# Designing a minibinder against Vibrio FliJ

The surface we looked at was a long helical face of FliJ, a flagellar protein from Vibrio. Leucines and aromatic rings lay along it, bordered by polar and charged side chains, and an 87-residue minibinder covered it with two helices. Every structure and every verdict on binding here was computed, and none was measured.

The target sequence: MEAENAKRKLKTFILLLEKADEEVGFAQHLLKQTRERYEENERNIQLLELEVDRINKTLQSKQVSVYALKTSMYFSGQLNSGIGFCLSERERISKEFEMRKGTLNKAYRRSFGIKSLIEKNEQIILDAEQKKEQEMIDDISLLRVL

The starting binder: MRRFDDDDDDDLTDEERDEREFIREFIRILRVFERRYENSKNSNSPSTRFFVSLFASPALEALENFDLSEEEREEIEKLIRKLKKKR

Modelled complex:
Amino acid sequence: MEAENAKRKLKTFILLLEKADEEVGFAQHLLKQTRERYEENERNIQLLELEVDRINKTLQSKQVSVYALKTSMYFSGQLNSGIGFCLSERERISKEFEMRKGTLNKAYRRSFGIKSLIEKNEQIILDAEQKKEQEMIDDISLLRVL
Amino acid sequence: MRRFDDDDDDDLTDEERDEREFIREFIRILRVFERRYENSKNSNSPSTRFFVSLFASPALEALENFDLSEEEREEIEKLIRKLKKKR
């Protein structure tokens, strides 16, 4: 009865473990995607800062028309707006990264808990099989004496 | 190296030469941003898509304000179409 109950539980826990491990894999994937978004945002900031510096140097070192100057100032303004956006995005991505680290840790704990339950029920089944084997050995030994 | 007169740059003042160089740099920057925009359509980087979308208006102003060659005008117009495309 106890071993039969453990066998039924084990079947359920194995299915739950498969789902829990899928959740771990998905959480790992999302965390990796968030890291990649952070790195791309950093490259965008570096690009925008470089181009702001280039335009400022060009305007200081070159003789350009009033129209080119006005267009350049507008372009520089748009570059600075882009930097501001990317700095805000950096904060949002960092918060998302911490949240997804928490989700991954939760998924790991769930998977570990299910593995522990599987091991427990496997031991119950093993103990019951060993007890049954010992009882058969004892019974055979008794018949031989007789 | 022999000096020869084989393009319009030889007839330019220093100011005109500086403006031609700036226009070429402006177009180069637009190409860099267009490449970034194309890459962002295939990634989860909405910040890239947003910031490059800001440059369609300055590029339109360049069409009106810069003294562009036909080739430069065509290139900027091509880049504007790409920068405004939603996919």
């Amino acid at each position: 009865m106890e071993a039969e109950n453990a066998k039924r539980k084990l079947k359920t826990f194995i299915l739950l473990l498969e789902k829990a491990d899928e959740e771990v894999g998905f959480a790992q994937h999302l965390l990796k995607q968030t890291r990649e978004r952070y790195e791309e945002n950093e490259r965008n900031i570096q690009l925008l800062e470089l181009e702001v510096d280039r335009i400022n140097k060009t305007l200081q070192s070159k003789q350009v028309s009033v129209y080119a100057l006005k267009t350049s100032m507008y372009f520089s303004g748009q570059l600075n707006s882009g930097i501001g956006f990317c700095l805000s995005e950096r904060e949002r991505i960092s918060k998302e990264f911490e949240m997804r680290k928490g989700t991954l840790n939760k998924a790991y704990r769930r998977s570990f808990g299910i593995k522990s339950l599987i091991e427990k029920n496997e031991q119950i089944i093993l103990d019951a099989e060993q007890k049954k084997e010992q009882e058969m050995i004892d019974d055979i030994s008794l018949l031989r004496v007789l | 190296m022999r000096r020869f007169d084989d393009d319009d740059d030889d007839d330019l003042t220093d100011e005109e030469r500086d403006e031609r160089e700036f226009i070429r740099e402006f177009i180069r920057i637009l190409r860099v941003f267009e490449r970034r925009y194309e890459n962002s359509k295939n990634s989860n980087s909405p910040s890239t898509r947003f910031f490059v979308s800001l440059f369609a208006s300055p590029a339109l102003e360049a069409l009106e304000n810069f003294d562009l060659s036909e080739e430069e005008r065509e290139e900027i117009e091509k880049l504007i179409r790409k920068l405004k495309k939603k996919r």

Each mutant was built on the baseline, the best design up to that point, and compared with it. All mutations were in the binder.

## Phe26Tyr, Arg28Tyr and Leu54Glu

At the outset, Phe26 rested on the target's Phe75, Arg28 sat near its like-charged Arg54, and Leu54 lay against its Gln78. In the predictions, Phe26Tyr, Arg28Tyr and Leu54Glu together appeared to compromise binding. No reliable pose emerged, and the starting design stayed. Putting a charge at a packing position such as 54 may have been costly, but the three effects could not be separated.

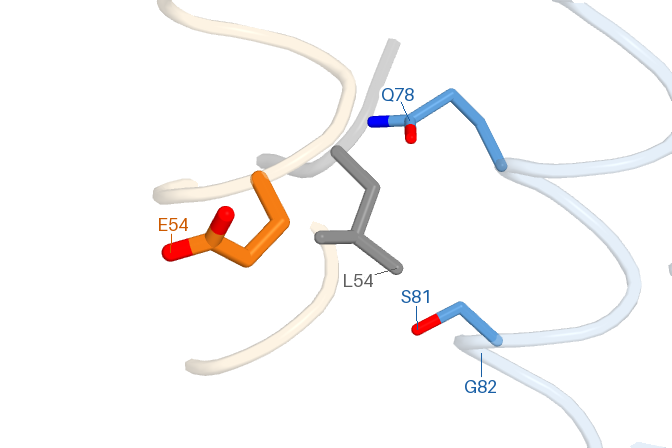
Leu54Glu beside target Gln78, Ser81 and Gly82, with the old side chain gray, the new one orange and target residues blue. In every panel, a dashed line is a polar contact in that particular model; only those that persist from model to model count as bonds in the text.

## Phe50Tyr, Ser57Ala and Glu61Arg

Phe50 packed against target Phe85, while Ser57 leaned on target Tyr74 and Glu61 just grazed it. Phe50Tyr, Ser57Ala and Glu61Arg seemed to enhance predicted affinity, giving us a new baseline. Tyr50 kept Phe85 and also reached target Gly82, and Arg61 took over Tyr74 as Ala57 withdrew. Broader packing may have helped, though no single mutation could claim the gain.

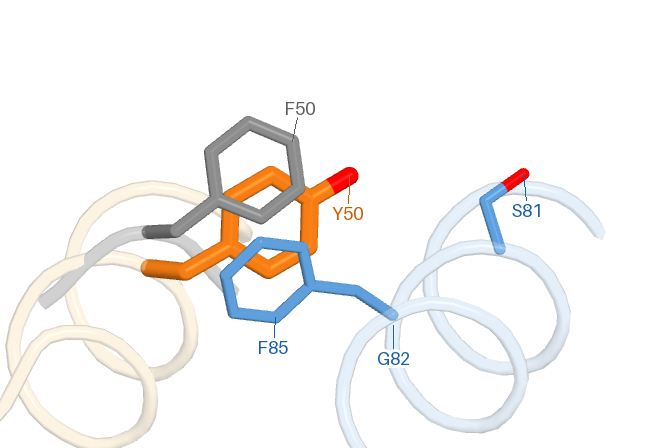
Phe50Tyr with target Ser81, Gly82 and Phe85.

## Leu54Met

Leu54 now sat against target Gly82. The Leu54Met mutant was expected to bind less tightly than the baseline, and was dropped. Yet methionine touched more of the target, reaching Gln78 and Leu79 as well as Gly82. Those contacts did not explain the loss.

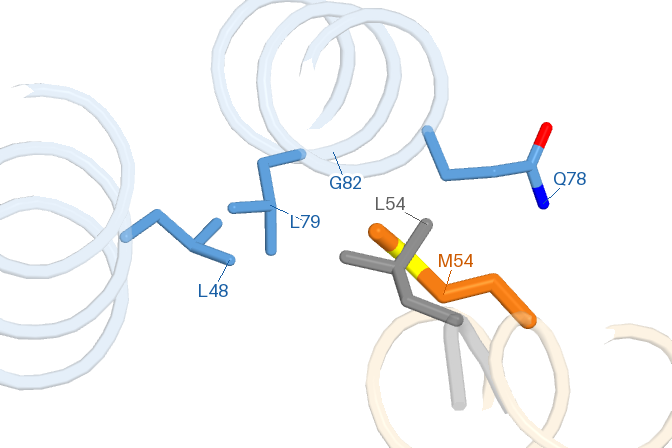
Leu54Met with target Leu48, Gln78, Leu79 and Gly82.

## Asp18Asn, Thr48Asn and Leu54Ser

Asp18 lay against the target's Gln63 and Val64, Thr48 hydrogen-bonded to its Glu40, and Leu54 covered its Gly82. The model suggested that Asp18Asn, Thr48Asn and Leu54Ser left affinity lower than before. The mutant could not be placed with confidence, so the baseline held. Small, polar serine may have given up useful packing, although either asparagine could also have hurt.

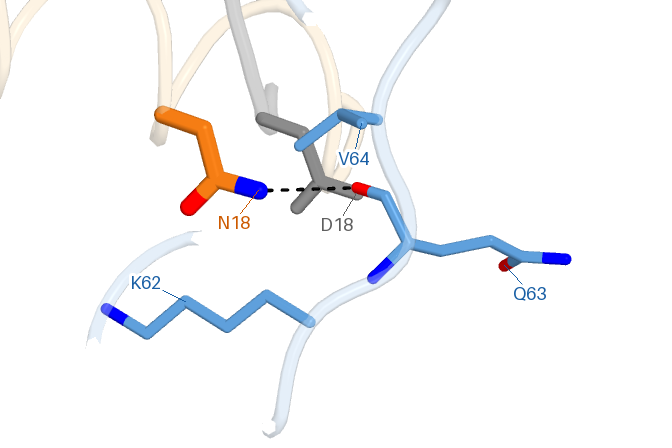
Asp18Asn near target Lys62, Gln63 and Val64.

## Phe26Leu, Leu54Met and Phe66Trp

Phe26 met target Phe75, Leu54 met target Gly82, and Phe66, in a loop, touched target Ala68 and Thr71. Phe26Leu, Leu54Met and Phe66Trp appeared to boost predicted binding, and all three were carried forward.

The binder shifted. Leu26 kept Phe75, Met54 touched Gly82 and target Gln78, and Trp66 had no lasting partner. The binder's Phe22 moved onto target Tyr74 and Phe75, and its Glu25 also reached Phe75, while its Glu21 lost a salt bridge to target Lys62. Since Leu54Met alone had lowered predicted affinity, the gain probably depended on its companions, perhaps through this new seating around Phe75.

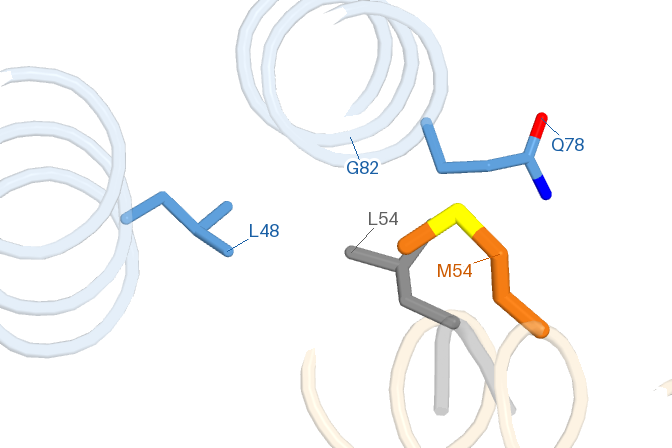
Leu54Met with target Leu48, Gln78 and Gly82.

## Arg28His, Phe51Tyr and Met54Leu

Arg28 formed a salt bridge with target Glu51. Phe51 nestled among the target's Asn44, Leu48, Gly82 and Cys86, with Met54 on its Gln78 and Gly82. Arg28His, Phe51Tyr and Met54Leu seemed to diminish computed affinity sharply. With no trustworthy pose, we kept the baseline. Mostly uncharged histidine would probably weaken the salt bridge, and tyrosine's hydroxyl may have crowded its site.

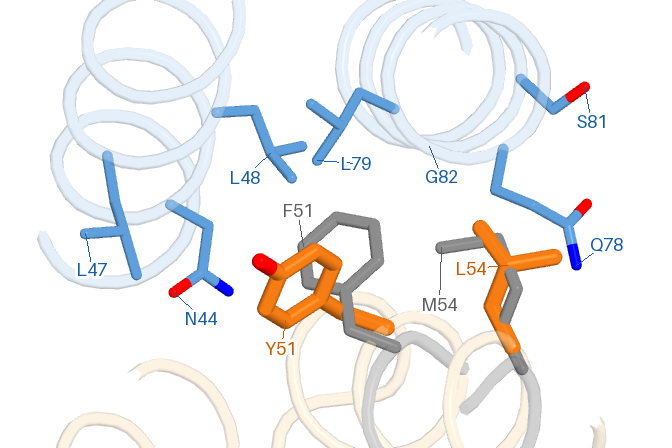
Phe51Tyr and Met54Leu with target Asn44, Leu48, Gln78 and Gly82.

## Arg17Lys, Phe22Tyr and Arg61Met

Arg17 lay on target Tyr67, Phe22 on target Tyr74 and Phe75, and Arg61 no longer had a steady partner. The mutant carrying Arg17Lys, Phe22Tyr and Arg61Met was predicted to bind far less tightly, and was set aside. Lys17 and Tyr22 kept the same neighbors, and Met61 found none, so the contacts left this drop unexplained.

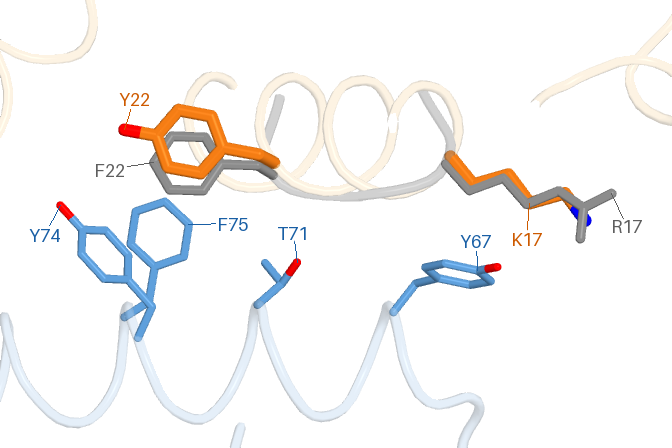
Phe22Tyr and Arg17Lys with target Tyr67, Thr71, Tyr74 and Phe75.

## Phe51Leu

Here only Phe51 changed, the ring touching target Asn44, Leu48, Gly82 and Cys86. The model suggested that Phe51Leu left affinity higher than before, and it became the baseline. Leucine let go of Cys86 and kept the other partners. Because it acted alone, it earned the credit. A smaller hydrophobic side chain probably fitted better here, where glycine lets a neighboring helix come close, consistent with the tyrosine mutant's poor showing.

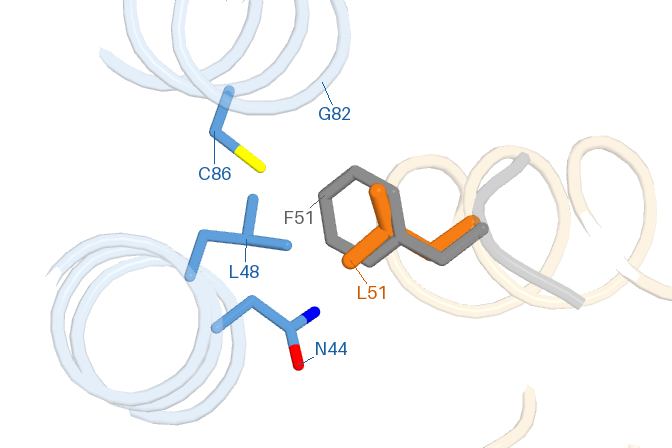
Phe51Leu with target Asn44, Leu48, Gly82 and Cys86.

## Ala62Leu

Ala62, on the second helix, made no consistent contact with FliJ. In the calculations, Ala62Leu appeared to compromise binding severely, and it was not kept. Leucine reached target Phe75, but the pose moved, and the binder's Asp14 and Arg17 lost target Tyr67. New contacts with target Lys62 and Ser65 apparently did not compensate. The extra bulk may have pushed the binder off its seat.

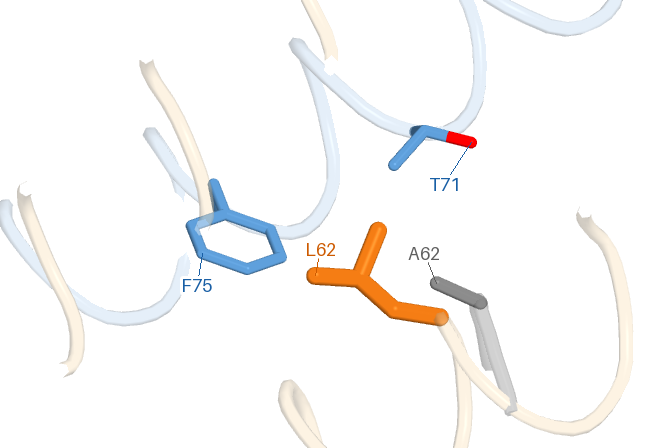
Ala62Leu near target Thr71 and Phe75, with the previous binder overlaid on the mutant's pose.

## Phe22Leu, Asn42Pro and Thr48Asn

Phe22 spanned the target's Tyr74 and Phe75, Asn42 brushed its Glu36 and Glu40, and Thr48 hydrogen-bonded to its Glu40 and Asn44. Phe22Leu, Asn42Pro and Thr48Asn seemed to cut predicted affinity deeply. No dependable pose was found, and the baseline stood. Lost aromatic packing, a stiffened loop or disturbed hydrogen bonds could each have contributed.

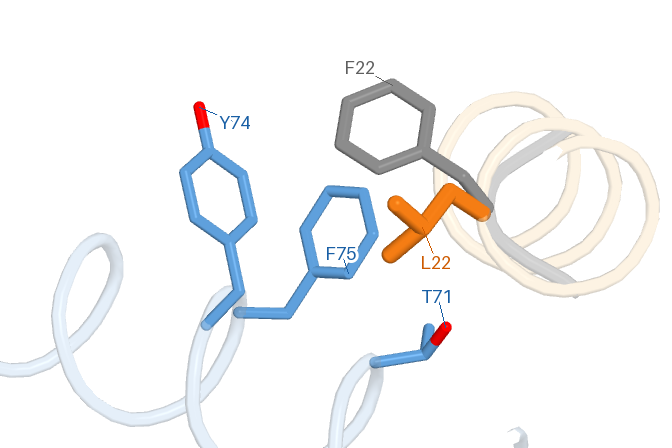
Phe22Leu superimposed on the baseline's pose, with target Thr71, Tyr74 and Phe75.

## Leu26Trp, Asn42Tyr and Ser45Tyr

Leu26 touched target Phe75, while in the loop Asn42 skimmed target Glu36 and Glu40, and Ser45 rested on that same Glu40. The Leu26Trp, Asn42Tyr and Ser45Tyr mutant was expected to bind much less tightly, and was discarded. Its placement was uncertain, but three large rings may have needed more room than these sites offered.

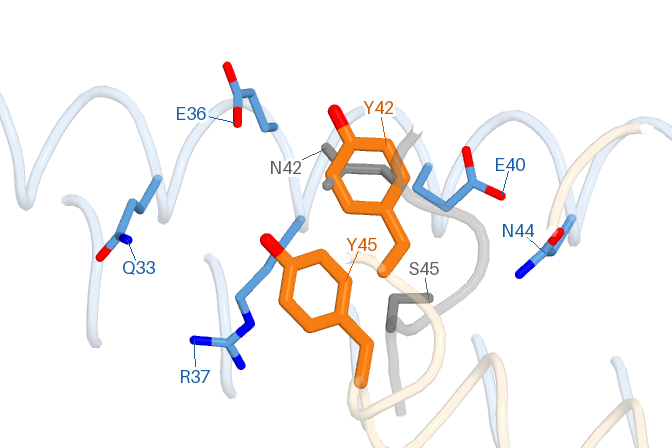
Ser45Tyr and Asn42Tyr with target Glu36, Arg37, Glu40 and Asn44.

## Glu25Leu, Ile29Phe and Pro46Asn

Glu25 formed a salt bridge with target Arg54 and lay on target Thr71 and Phe75. Ile29 also touched Phe75, and Pro46 met target Arg37 and Glu89. The model put affinity far lower after Glu25Leu, Ile29Phe and Pro46Asn, so the baseline remained.

Phe29 spread onto the target's Leu47, Leu48, Glu51 and Leu79, and Asn46 hydrogen-bonded to its Glu89. However, Leu25 could not form the salt bridge, and the binder's Phe33 lost target Leu48. The new ring may have displaced useful packing.

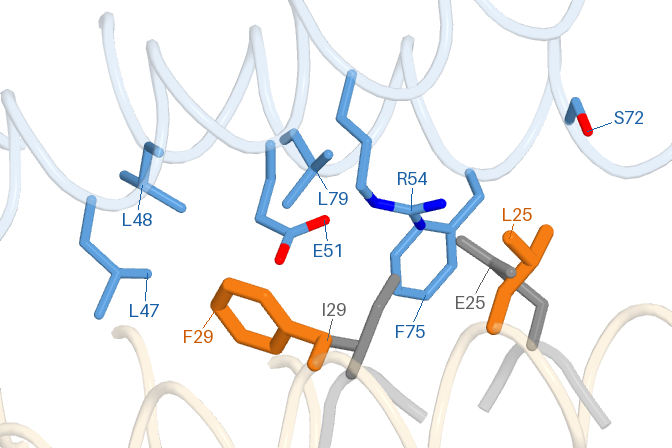
Ile29Phe and Glu25Leu with target Leu47, Leu48, Glu51, Arg54, Phe75 and Leu79.

## Glu15Gln

Glu15, on the first helix, had no regular partner on the target. Glu15Gln appeared to weaken predicted binding, and we left it behind. Glutamine only grazed target Tyr67, while the binder's Arg17 and Glu21 lost that ring and its Asp18 lost a salt bridge to target Lys70. Removing the charge may have unsettled this end of the helix indirectly.

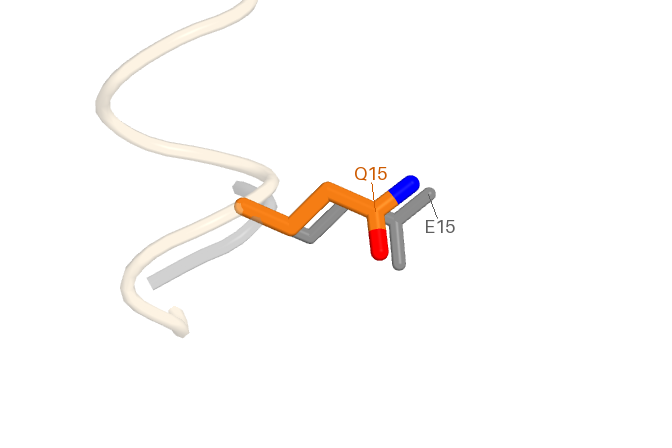
Glu15Gln, with the previous binder overlaid on the mutant's pose and no target residue near enough to draw.

## Asp14Ala, Glu25Gln and Arg28Lys

Asp14 hydrogen-bonded to target Tyr67, while Glu25 and Arg28 formed salt bridges with target Arg54 and Glu51, respectively. Asp14Ala, Glu25Gln and Arg28Lys seemed to diminish modelled affinity, and were not adopted. Lys28 preserved its bridge, but Gln25 held only target Phe75, and Ala14 lost Tyr67. The bridge from binder Asp18 to target Lys70 also went. These polar losses plausibly added up.

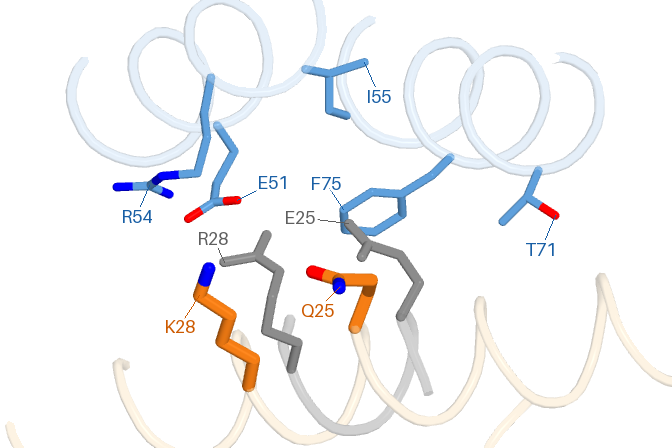
Glu25Gln and Arg28Lys with target Glu51, Arg54, Thr71 and Phe75.

## Ile29Trp, Asn42Tyr and Thr48Tyr

Ile29 sat on the target's Phe75, Asn42 lightly touched its Glu36 and Glu40, and Thr48 hydrogen-bonded to its Glu40 and Asn44. With Ile29Trp, Asn42Tyr and Thr48Tyr, the mutant was predicted to bind far more weakly, leaving the baseline in place.

Trp29 traded Phe75 for target Leu48, Glu51 and Leu79. Tyr42 gained a hydrogen bond to target Glu36, but Tyr48 lost threonine's bonds and found no stable contact. The added bulk apparently could not replace what it disrupted.

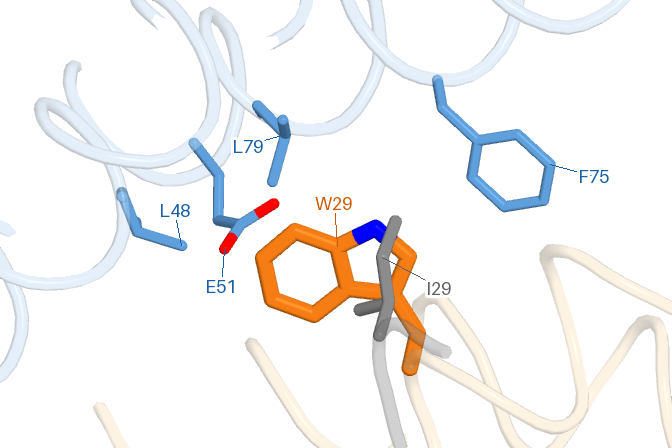
Ile29Trp with target Leu48, Glu51, Phe75 and Leu79.

## Glu21Asp, Tyr37Met and Ser45Asp

Glu21 lay along the target's Tyr67 and Ala68, Tyr37 hydrogen-bonded to its Asn44, and Ser45 touched its Glu40. The model suggested that Glu21Asp, Tyr37Met and Ser45Asp left affinity much lower than before. It gave no convincing pose, and the baseline was retained. Methionine lacked tyrosine's hydroxyl, and Asp45 may have been repelled by target Glu40.

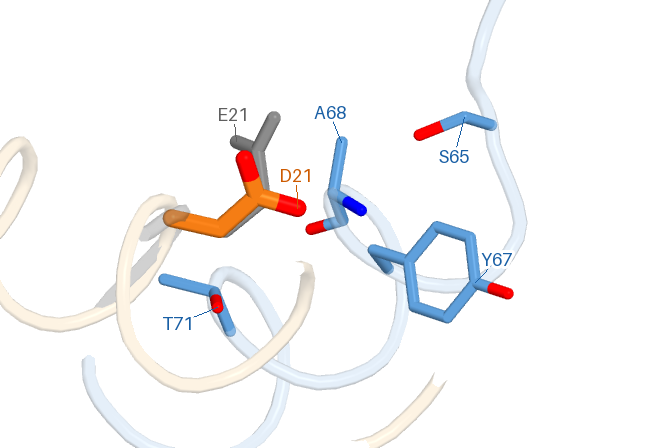
Glu21Asp superimposed on the baseline's pose, with target Ser65, Tyr67, Ala68 and Thr71.

## Asp18Tyr, Glu25Tyr and Thr48Tyr

Asp18 and Glu25 paired with target Lys70 and Arg54, respectively, and Thr48 bonded to target Glu40 and Asn44. Asp18Tyr, Glu25Tyr and Thr48Tyr appeared to damage predicted binding badly, and were rejected. The pose was unresolved, but neutral tyrosines could not have preserved either salt bridge.

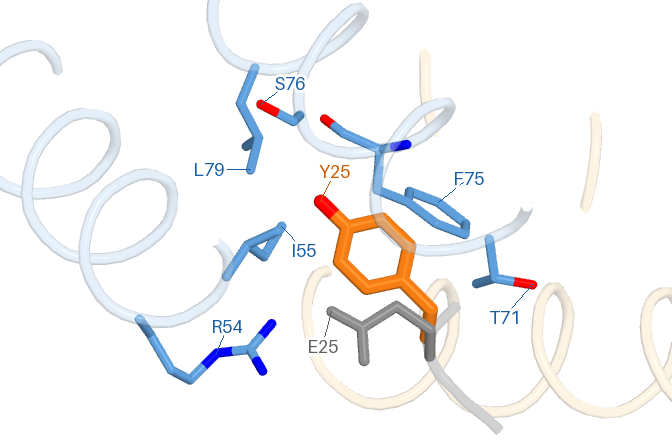
Glu25Tyr superimposed on the baseline's pose, with target Arg54, Ile55, Thr71 and Phe75.

## The design and its target

The best design was the Phe51Leu mutant, which also carried Phe26Leu, Phe50Tyr, Leu54Met, Ser57Ala, Glu61Arg and Phe66Trp. It was predicted to bind far better than the start, with a confidently modelled interface.

Its sequence: MRRFDDDDDDDLTDEERDEREFIRELIRILRVFERRYENSKNSNSPSTRYLVSMFAAPALRALENWDLSEEEREEIEKLIRKLKKKR

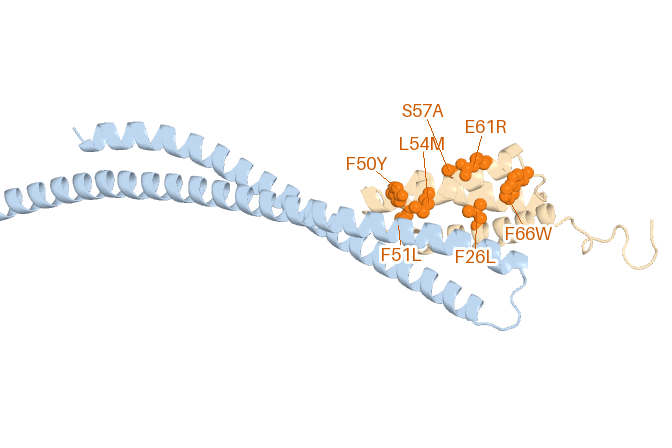
The final complex, with the target pale blue, the binder pale orange and side chains that differ from the start as orange spheres.

So what did FliJ want? The predictions favored a closely fitted hydrophobic center. Binder Phe22, Leu26, Ile29 and Phe55 gathered around target Phe75, Val32 and Phe33 covered target Leu47, and Tyr50 lay on target Phe85. Leucine beat phenylalanine at binder position 51, while methionine at 54 was favored only in combination.

Around that center, they favored complementary polar groups: binder Asp14 for target Tyr67, Asp18 for target Lys70, Glu25 for target Arg54, and Arg28 for target Glu51. Binder Tyr37, Ser47 and Thr48 supplied hydrogen bonds around target Asn44.

The predictions disfavored leucine in place of binder Ala62 and glutamine in place of Glu15. They also argued against larger rings at binder positions 26 and 29, replacing Thr48, and removing the paired acids, though those warnings came from combined mutations. Above all, they favored side chains that fitted over side chains that simply touched more of the target.